Side-chain substitutions in a minibinder against an Anaerococcus cytidylyltransferase

The site on 2-C-methyl-D-erythritol 4-phosphate cytidylyltransferase from Anaerococcus posed a problem of mixed chemistry. Its largely helical surface placed isoleucines and phenylalanines among lysines and glutamates, so a binder had to cover nonpolar side chains while accommodating the charges beside them. All structures and binding effects described here were model predictions, and experiments might show otherwise.

Target sequence: MYKGKFLSAVITAAGSGTRMGLEINKPYLEIGSKKILELSLTTVTSIEEFDEIILVIREEDFSLATEILSLFRDPRIKMVAGGASREESTYNGLIALNPDSDLVLSHDGVRPFASRGLFLRVLKEMETYKAAISATKSKDTVKVANENGEVDFTPNREFVYNIQTPQGFDTRLIKSLYKKYFESEAKITDDSQLFEFFDRDEPVKIVEGEYSNIKMTTTEDIIFAKAFIKGER

Starting minibinder: MTQEQREGAIWVILALAKARGMSDVQAEIMKKQMEKFSDEELKELVKDAYRYFGYGNLNDEEVDEAIEEGVKQVALQ

Here is the predicted structure of the unmutated complex.
């Protein structure tokens, strides 16, 4: 419960992570003595405000995920199967939510370093907004290119953000936007982009994110993660 | 290790990570964390960096050689 509202989490770990050149799917890769998904769930389960936690898992990974879940013994956690895409996997999690769900935080299961404080900052903004997303200001200059790979323009870096998770939404609203999405030809790269297509008048609030809140995608991310875990001791 | 050797070890790890596309912001966070490491933890991370980036599995002597190369590179900056 968050200020009298039913609060849900949707944690997605249904991708086929082969980019690292390893035989192990990324959520189950060990950093030190703990799996990436285990690290993510440690933070999520520490948040008492969550009434339910839906974990979206590739069906082939159910036995591995069950082993991880046995470490938490948390009755709020329910597993569901992922879909053919990230959007389908997120939607499978959303439709599995309790019908009474008022607020949902969506989070990548391969972002193990999002702090409890970041989750709470997103929740705070949900008191005012129907959508709030974690983001960091870009530290690099960005170029927008045309289809020929030629520079088109340089955006003002002050207003350029790198999007992260957690992302918070009014549950009934994000579910309705996803339904419109699957009936359309639109293509999105994150859940908050649904508002740009289907509810443009609803603002999406940027919440100050964390530069340490990386998505585990590459081999240098493993080295960063090892350094971060040991340095945080 | 000496402080120069510690800085050399940190330099080598960051150089390998940056060659693989690590951002400057992530590298700075990582540097601050590694400054807290024991000598043994730094040497272990040098081994891990070489292994994970495909440069092979270093023995202890080879780790020391990599660290000394880092010392030379820091001195050139």
């Amino acid at each position: 419960m968050y200020k009298g509202k039913f609060l849900s989490a949707v944690i997605t770990a249904a991708g086929s992570g082969t980019r690292m050149g390893l035989e192990i799917n990324k959520p189950y890769l060990e950093i030190g003595s703990k799996k990436i998904l285990e690290l993510s769930l440690t933070t999520v389960t520490s948040i008492e405000e969550f009434d339910e936690i839906i974990l979206v898992i590739r069906e082939e990974d159910f036995s591995l995920a069950t082993e991880i879940l046995s470490l938490f013994r948390d009755p709020r956690i329910k597993m569901v199967a992922g879909g053919a895409s990230r959007e389908e996997s997120t939607y499978n999690g959303l439709i599995a939510l309790n019908p009474d769900s008022d607020l949902v935080l969506s989070h990548d299961g391969v972002r193990p370093f999002a702090s409890r404080g970041l989750f709470l900052r997103v929740l705070k903004e949900m008191e005012t907004y129907k959508a709030a997303i974690s983001a960091t200001k870009s530290k690099d200059t960005v170029k927008v290119a045309n289809e020929n790979g030629e520079v088109d323009f340089t955006p003002n870096r002050e207003f350029v953000y790198n999007i992260q998770t957690p992302q918070g939404f009014d549950t009934r609203l994000i579910k309705s936007l996803y339904k419109k999405y699957f009936e359309s030809e639109a293509k999105i790269t994150d859940d908050s982009q649904l508002f740009e297509f289907f509810d443009r008048d609803e603002p999406v609030k940027i919440v100050e994110g964390e530069y340490s809140n990386i998505k585990m995608t590459t081999t240098e991310d493993i080295i960063f993660a090892k350094a971060f875990i040991k340095g945080e001791r | 290790m000496t402080q120069e050797q510690r800085e050399g070890a940190i330099w080598v790890i960051l150089a390998l990570a940056k060659a693989r596309g690590m951002s400057d912001v992530q590298a700075e966070i990582m540097k601050k964390q590694m400054e807290k490491f024991s000598d043994e933890e730094l040497k272990e991370l040098v081994k891990d960096a070489y292994r994970y980036f495909g440069y092979g599995n270093l023995n202890d002597e080879e780790v020391d050689e990599a660290i000394e190369e880092g010392v030379k590179q820091v001195a050139l900056q």

The binder had 77 residues, so every higher residue number below belongs to the target. Initially, its second helix laid V25, Q26, I29 and M30 across a patch that included target Y211, I214 and F224, while its third helix set L45, Y52 and F53 around target I223. Each candidate was made from, and compared with, the best design up to that point, termed the parent sequence.

After A17R+F53K, the binder showed a large loss in predicted affinity. In the parent sequence, A17 on the first helix had grazed target E220, and F53 had rested against T219, E220 and I223. The candidate could not be placed reliably on the target. Two long cationic side chains may have suited this partly nonpolar area poorly despite the nearby glutamate, but their effects could not be separated.

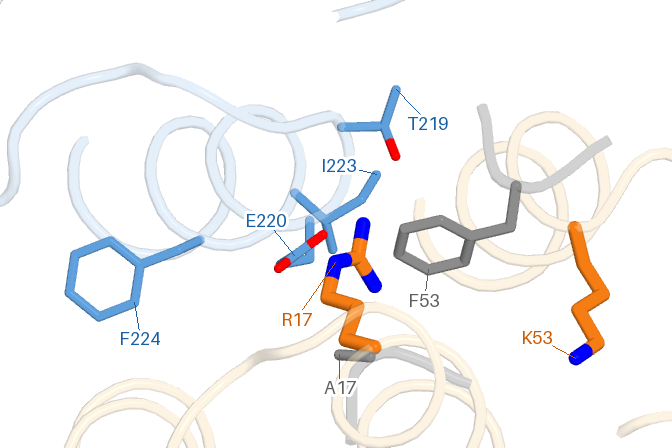
A17R+F53K is laid onto the parent's pose near target T219, E220, I223 and F224, with old side chains gray, new ones orange and target residues blue. Dashes in these pictures mark polar contacts in a single prediction; a bond that most other predictions lack is treated as absent in the text.

With Q26L+Y52E, the complex was predicted to form more readily, and this candidate became the parent sequence. L26 kept the glutamine's contacts with target I214 and F224, whereas E52 retained I223 but gave up the tyrosine's contacts with I222 and K226. Leucine may have matched its nonpolar neighbors better, or glutamate may have benefited from the positive charge of K226, although neither substitution was tested alone.

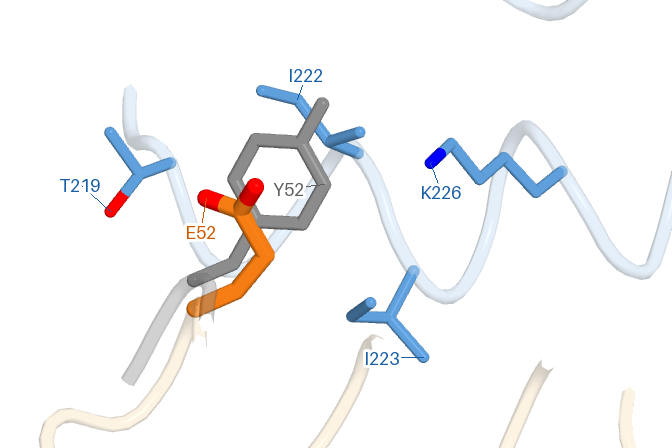
Y52E is shown with target T219, I222, I223 and K226.

With A75P, computed affinity stayed about where it was. Neither alanine nor proline at this fourth-helix position made lasting contact with the target, which probably explained the indifference. The substitution was not kept.

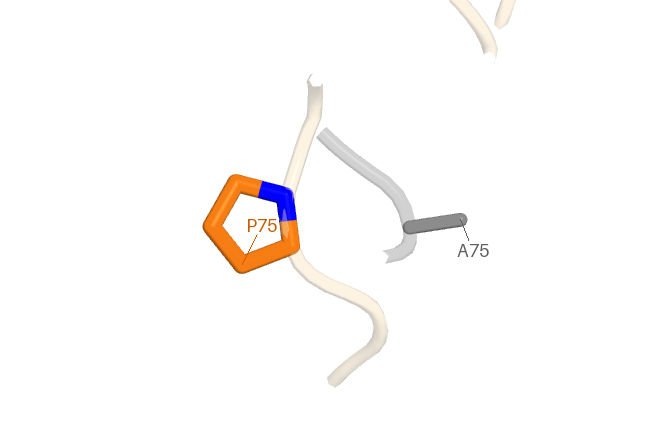
A75P is shown with no target residue close enough to be drawn.

For L26H, modelled binding held roughly steady. Histidine lay against target I214 and F224 as leucine had, and added a hydrogen bond to the backbone of Y211. The cost of taking a polar ring out of water may have offset that bond. The parent sequence retained leucine.

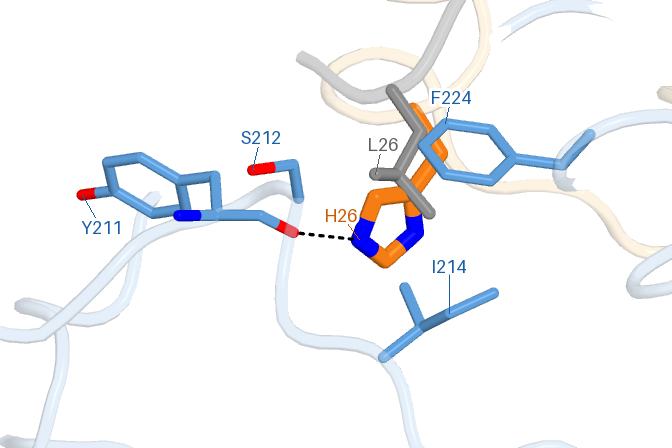
L26H is shown beside target Y211, S212, I214 and F224.

A17V made predicted binding stronger and was carried forward. Alanine had no persistent target contact in this parent, whereas valine reached from the first helix to both E220 and I223. Its added methyl groups plausibly filled a small gap at the interface, outweighing the loss of contact between binder M22 and target F224.

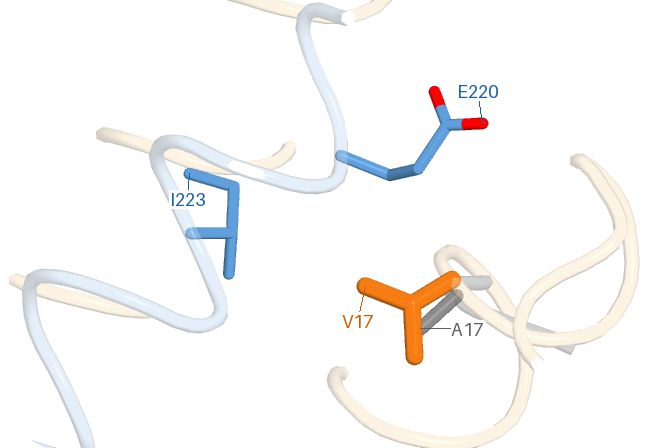
A17V is shown with target E220 and I223.

In silico, L26A+F53A lowered affinity for the target and was discarded. A26 still touched F224 but no longer reached I214, and A53 lost the phenylalanine's hold on T219, E220 and I223. Binder A49 also parted from I223, although M22 regained F224. Reduced nonpolar coverage was the likely cause, with the share of each position unknown.

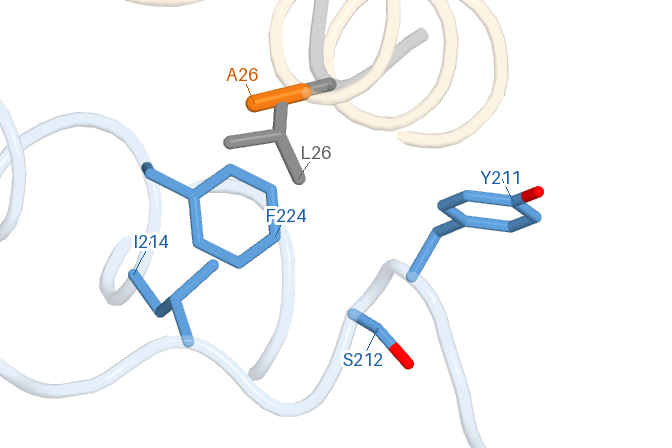
L26A is shown near target Y211, S212, I214 and F224.

After I29R+L45Y, the binder was expected to have far less affinity than the parent sequence. I29 had nestled among target Y211, S212, F224 and F228, and L45 had lain against I223 and K226. No dependable bound arrangement emerged for the candidate. A charge in the aromatic cluster, a bulkier ring on the third helix, or both could have disrupted the fit.

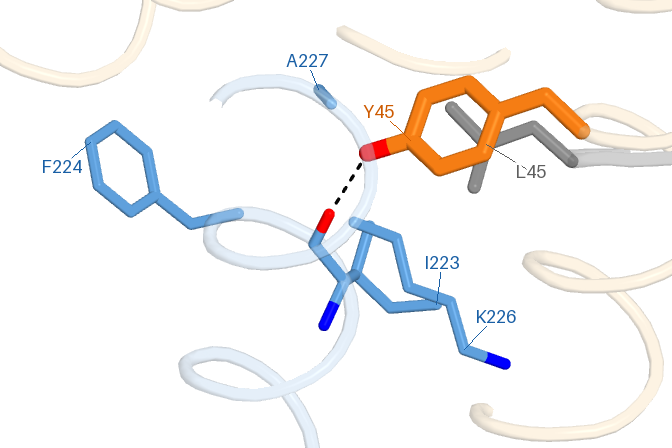
L45Y is shown with target I223, F224, K226 and A227.

When the binder underwent V25W, its complex was predicted to form less readily. Valine had touched target K139 and Y211, but tryptophan kept only K139. Farther along the second helix, binder K36 lost its hydrogen bond to the backbone of G231, suggesting that the large indole had altered how the helix sat.

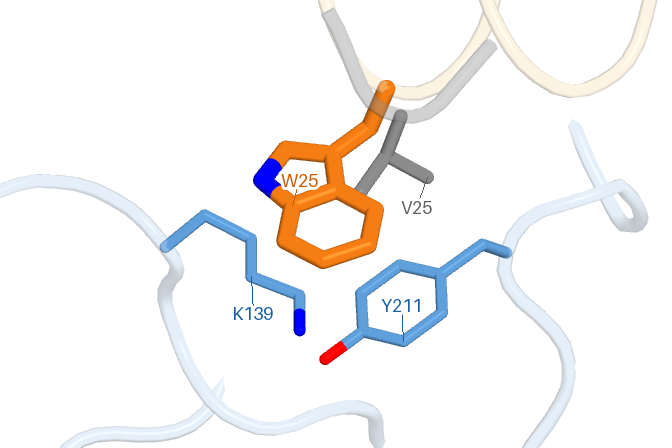
V25W is shown beside target K139 and Y211.

With L26M+A49V, modelled affinity fell. Methionine preserved the contacts with target I214 and F224, and valine touched I223 as alanine had. However, binder L45, one helical turn from position 49, lost both I223 and K226. The branched valine may have propped the third helix away from the target, though a contribution from methionine could not be excluded.

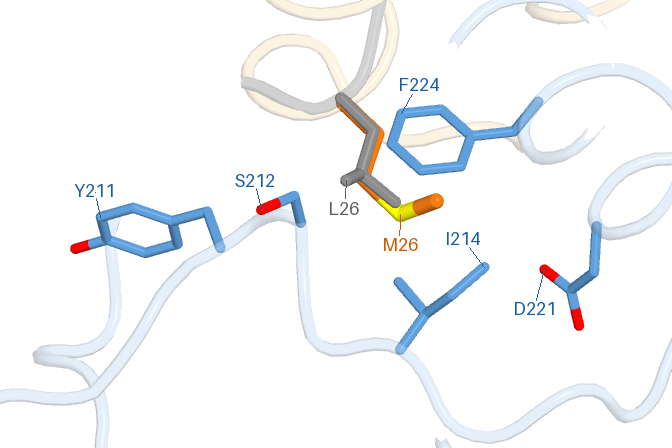
L26M is shown among target Y211, S212, I214, D221 and F224.

For Q33T+E41L, predicted binding deteriorated sharply. On the second helix, Q33 had contacted target F228 and G231 and hydrogen-bonded to E232, whereas the shorter threonine merely brushed A227 and G231. On the third, L41 stayed against K230 but could not reproduce the glutamate's salt bridge to R233. Binder K36 also lost G231, and L45 lost I223. The polar links at this end of the site apparently mattered collectively, and a new salt bridge from binder E52 to K226 did not compensate.

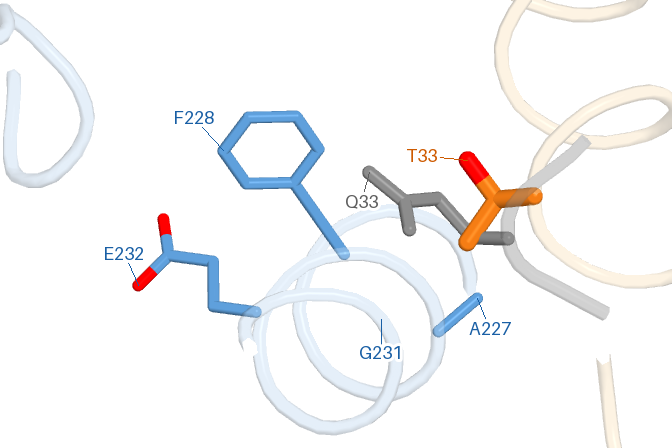
Q33T is shown with target A227, F228, G231 and E232.

F53L made computed binding stronger and joined the parent sequence. Leucine kept the contacts with target T219 and E220 while giving up the one with I223, so the contacts alone did not explain the gain. A smaller aliphatic side chain may simply have fitted more comfortably than the rigid ring.

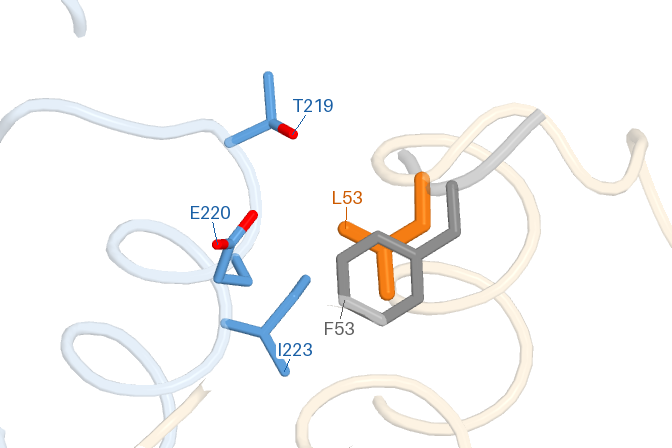
F53L is shown near target T219, E220 and I223.

In silico, A49I lowered affinity greatly. Isoleucine still met target I223, but binder L45 separated from I223 and K226, and V17 from E220. Binder E52 gained a salt bridge to K226 without rescuing the candidate. The loss at L45 echoed the candidate containing A49V and suggested that extra bulk here held neighboring side chains off the target.

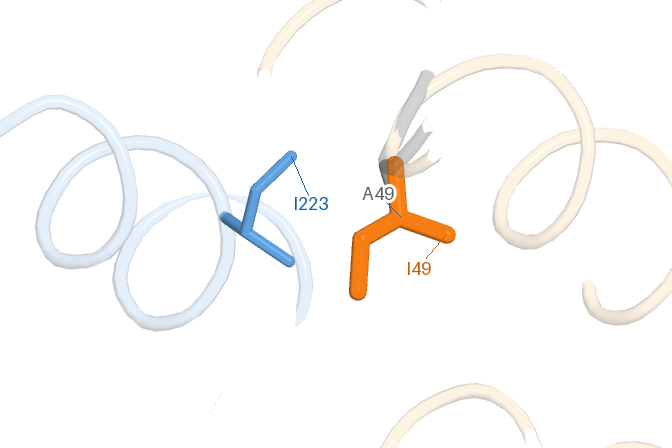
A49I is shown beside target I223.

After A49W, the binder showed a steep loss in predicted affinity. Tryptophan extended beyond alanine's contact with target I223 to reach T219 and E220. Meanwhile, binder V17 lost its packing against E220, E41 against K230, and E52 against I223. The indole seemed to have won its own contacts at the expense of the surrounding interface.

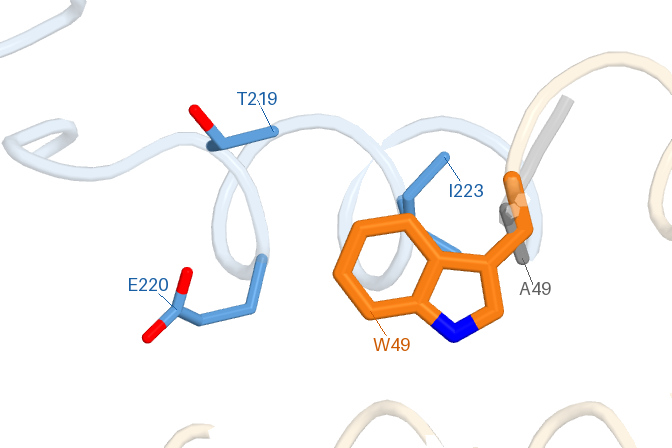
A49W is shown with target T219, E220 and I223.

When the binder carried V25P, the complex was expected to form less readily. Proline touched target K139 and Y211 just as valine had, leaving no explanation in the contacts. Its constrained backbone may have been unfavorable in this early part of the second helix.

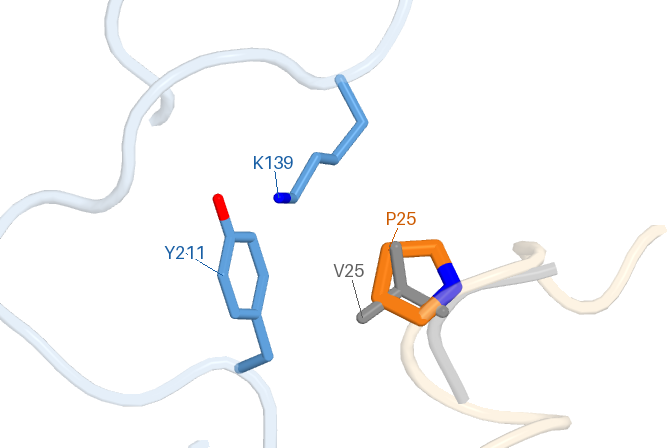
V25P is shown near target K139 and Y211.

With R20D, the computed affinity of the binder fell. Arginine on the first helix had lain against target E220. Aspartate maintained contact but brought a negative charge close to that glutamate, making repulsion the likely cause. Binder A49 also lost contact with I223.

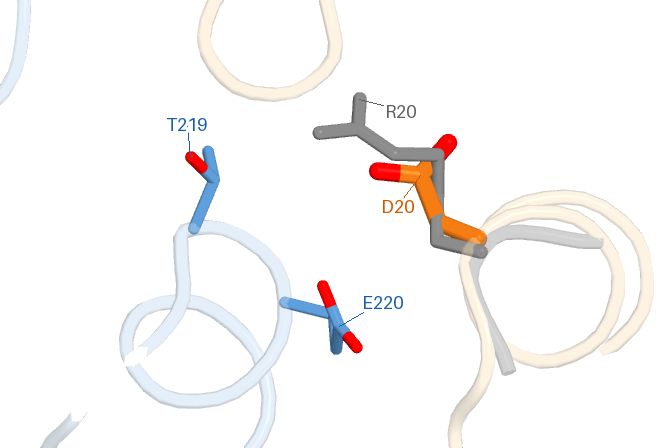
R20D is shown with target T219 and E220.

For E41D, predicted binding remained about level with the parent sequence, which kept its glutamate. In this parent, E41 lay against target K230 and formed a salt bridge with it, and aspartate did both as well. The preserved charge pair probably accounted for the tolerance, even though binder K36 lost its hydrogen bond to the G231 backbone.

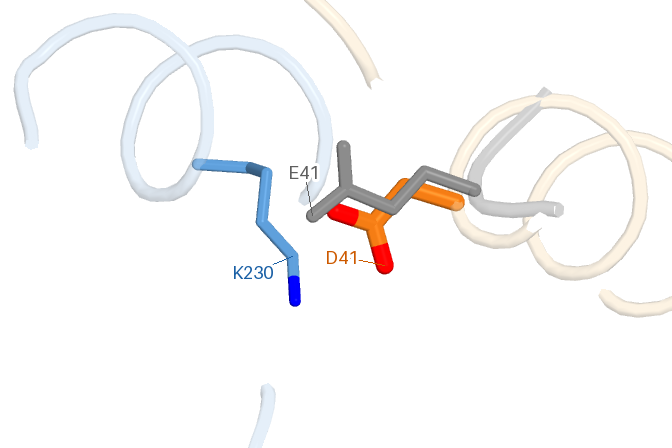
E41D is shown beside target K230.

I13W+L26T made modelled binding much weaker. I13 on the first helix had only skimmed target I223, while L26 had covered I214 and F224. The candidate's position on the target was too uncertain to assign new contacts. Tryptophan may have crowded the binder's own helices, and threonine may have covered the nonpolar patch poorly, but neither effect was isolated.

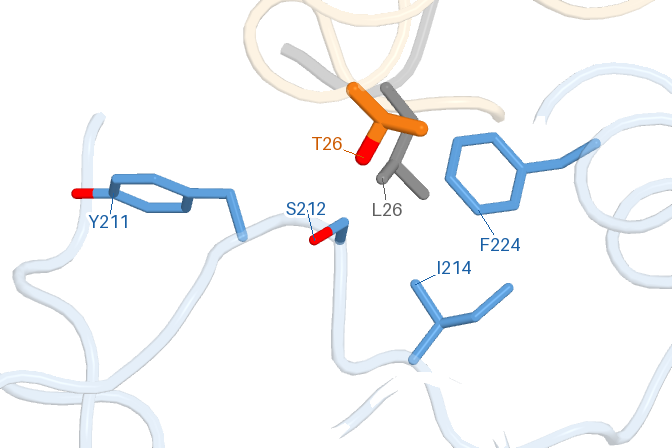
L26T is shown with target Y211, S212, I214 and F224.

In silico, A49Y reduced affinity by a wide margin. Tyrosine kept alanine's contact with target I223, but binder V17 lost both E220 and I223, and M22 lost E220. Like the other enlargements at position 49, it appeared to displace side chains that had already fitted well.

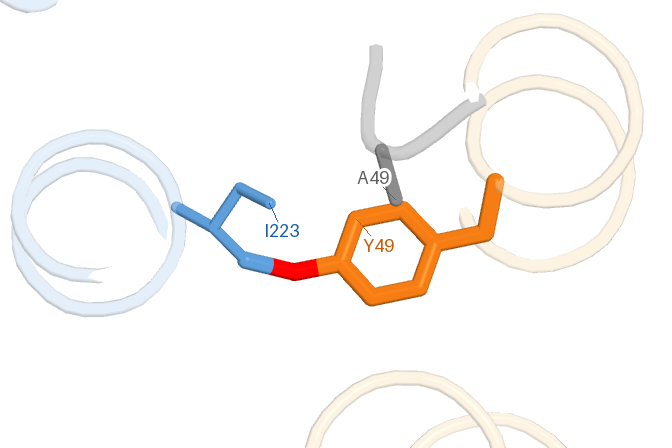
A49Y is shown near target I223.

The best design overall carried A17V+Q26L+Y52E+F53L. It was predicted to bind far better than the starting minibinder, and its interface was modelled with confidence.

Final sequence: MTQEQREGAIWVILALVKARGMSDVLAEIMKKQMEKFSDEELKELVKDAYRELGYGNLNDEEVDEAIEEGVKQVALQ

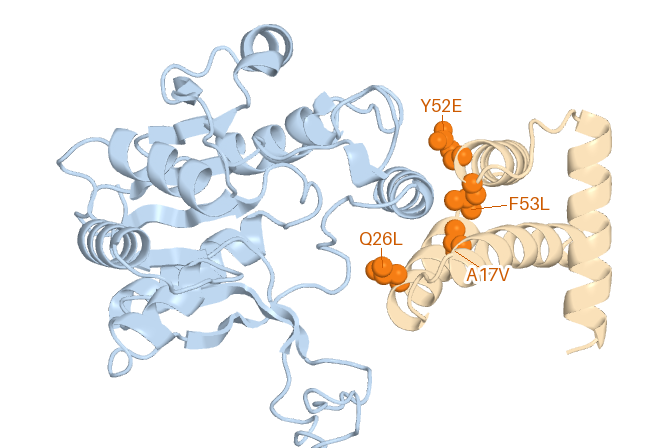
The whole final complex is shown with the target pale blue, the binder pale orange and the side chains that differ from the start as orange spheres.

Taken together, the predictions favored a nonpolar center built from moderately sized side chains. Binder L26, I29 and M30 surrounded target F224, while V17, L45, A49 and L53 covered the stretch around E220 and I223. Valine was preferred to alanine at position 17, and leucine to phenylalanine at 53. Position 26 accepted leucine or histidine, and valine served better than tryptophan or proline at 25. Position 49 was best left as alanine, since every candidate with a larger residue there fared worse. Support for I29 and L45 was less direct, because they were changed only together.

Around this center, the predictions favored complementary polar groups: an acid of either length at binder position 41 near target K230, arginine over aspartate at 20 beside E220, and possibly glutamine at 33 to reach E232. Binder D48 paired with target K226 but was never varied. The changes to avoid were added bulk at 49, a negative charge at 20 and, on the evidence of paired substitutions, trimming the central nonpolar side chains to alanine or placing long cationic ones among them.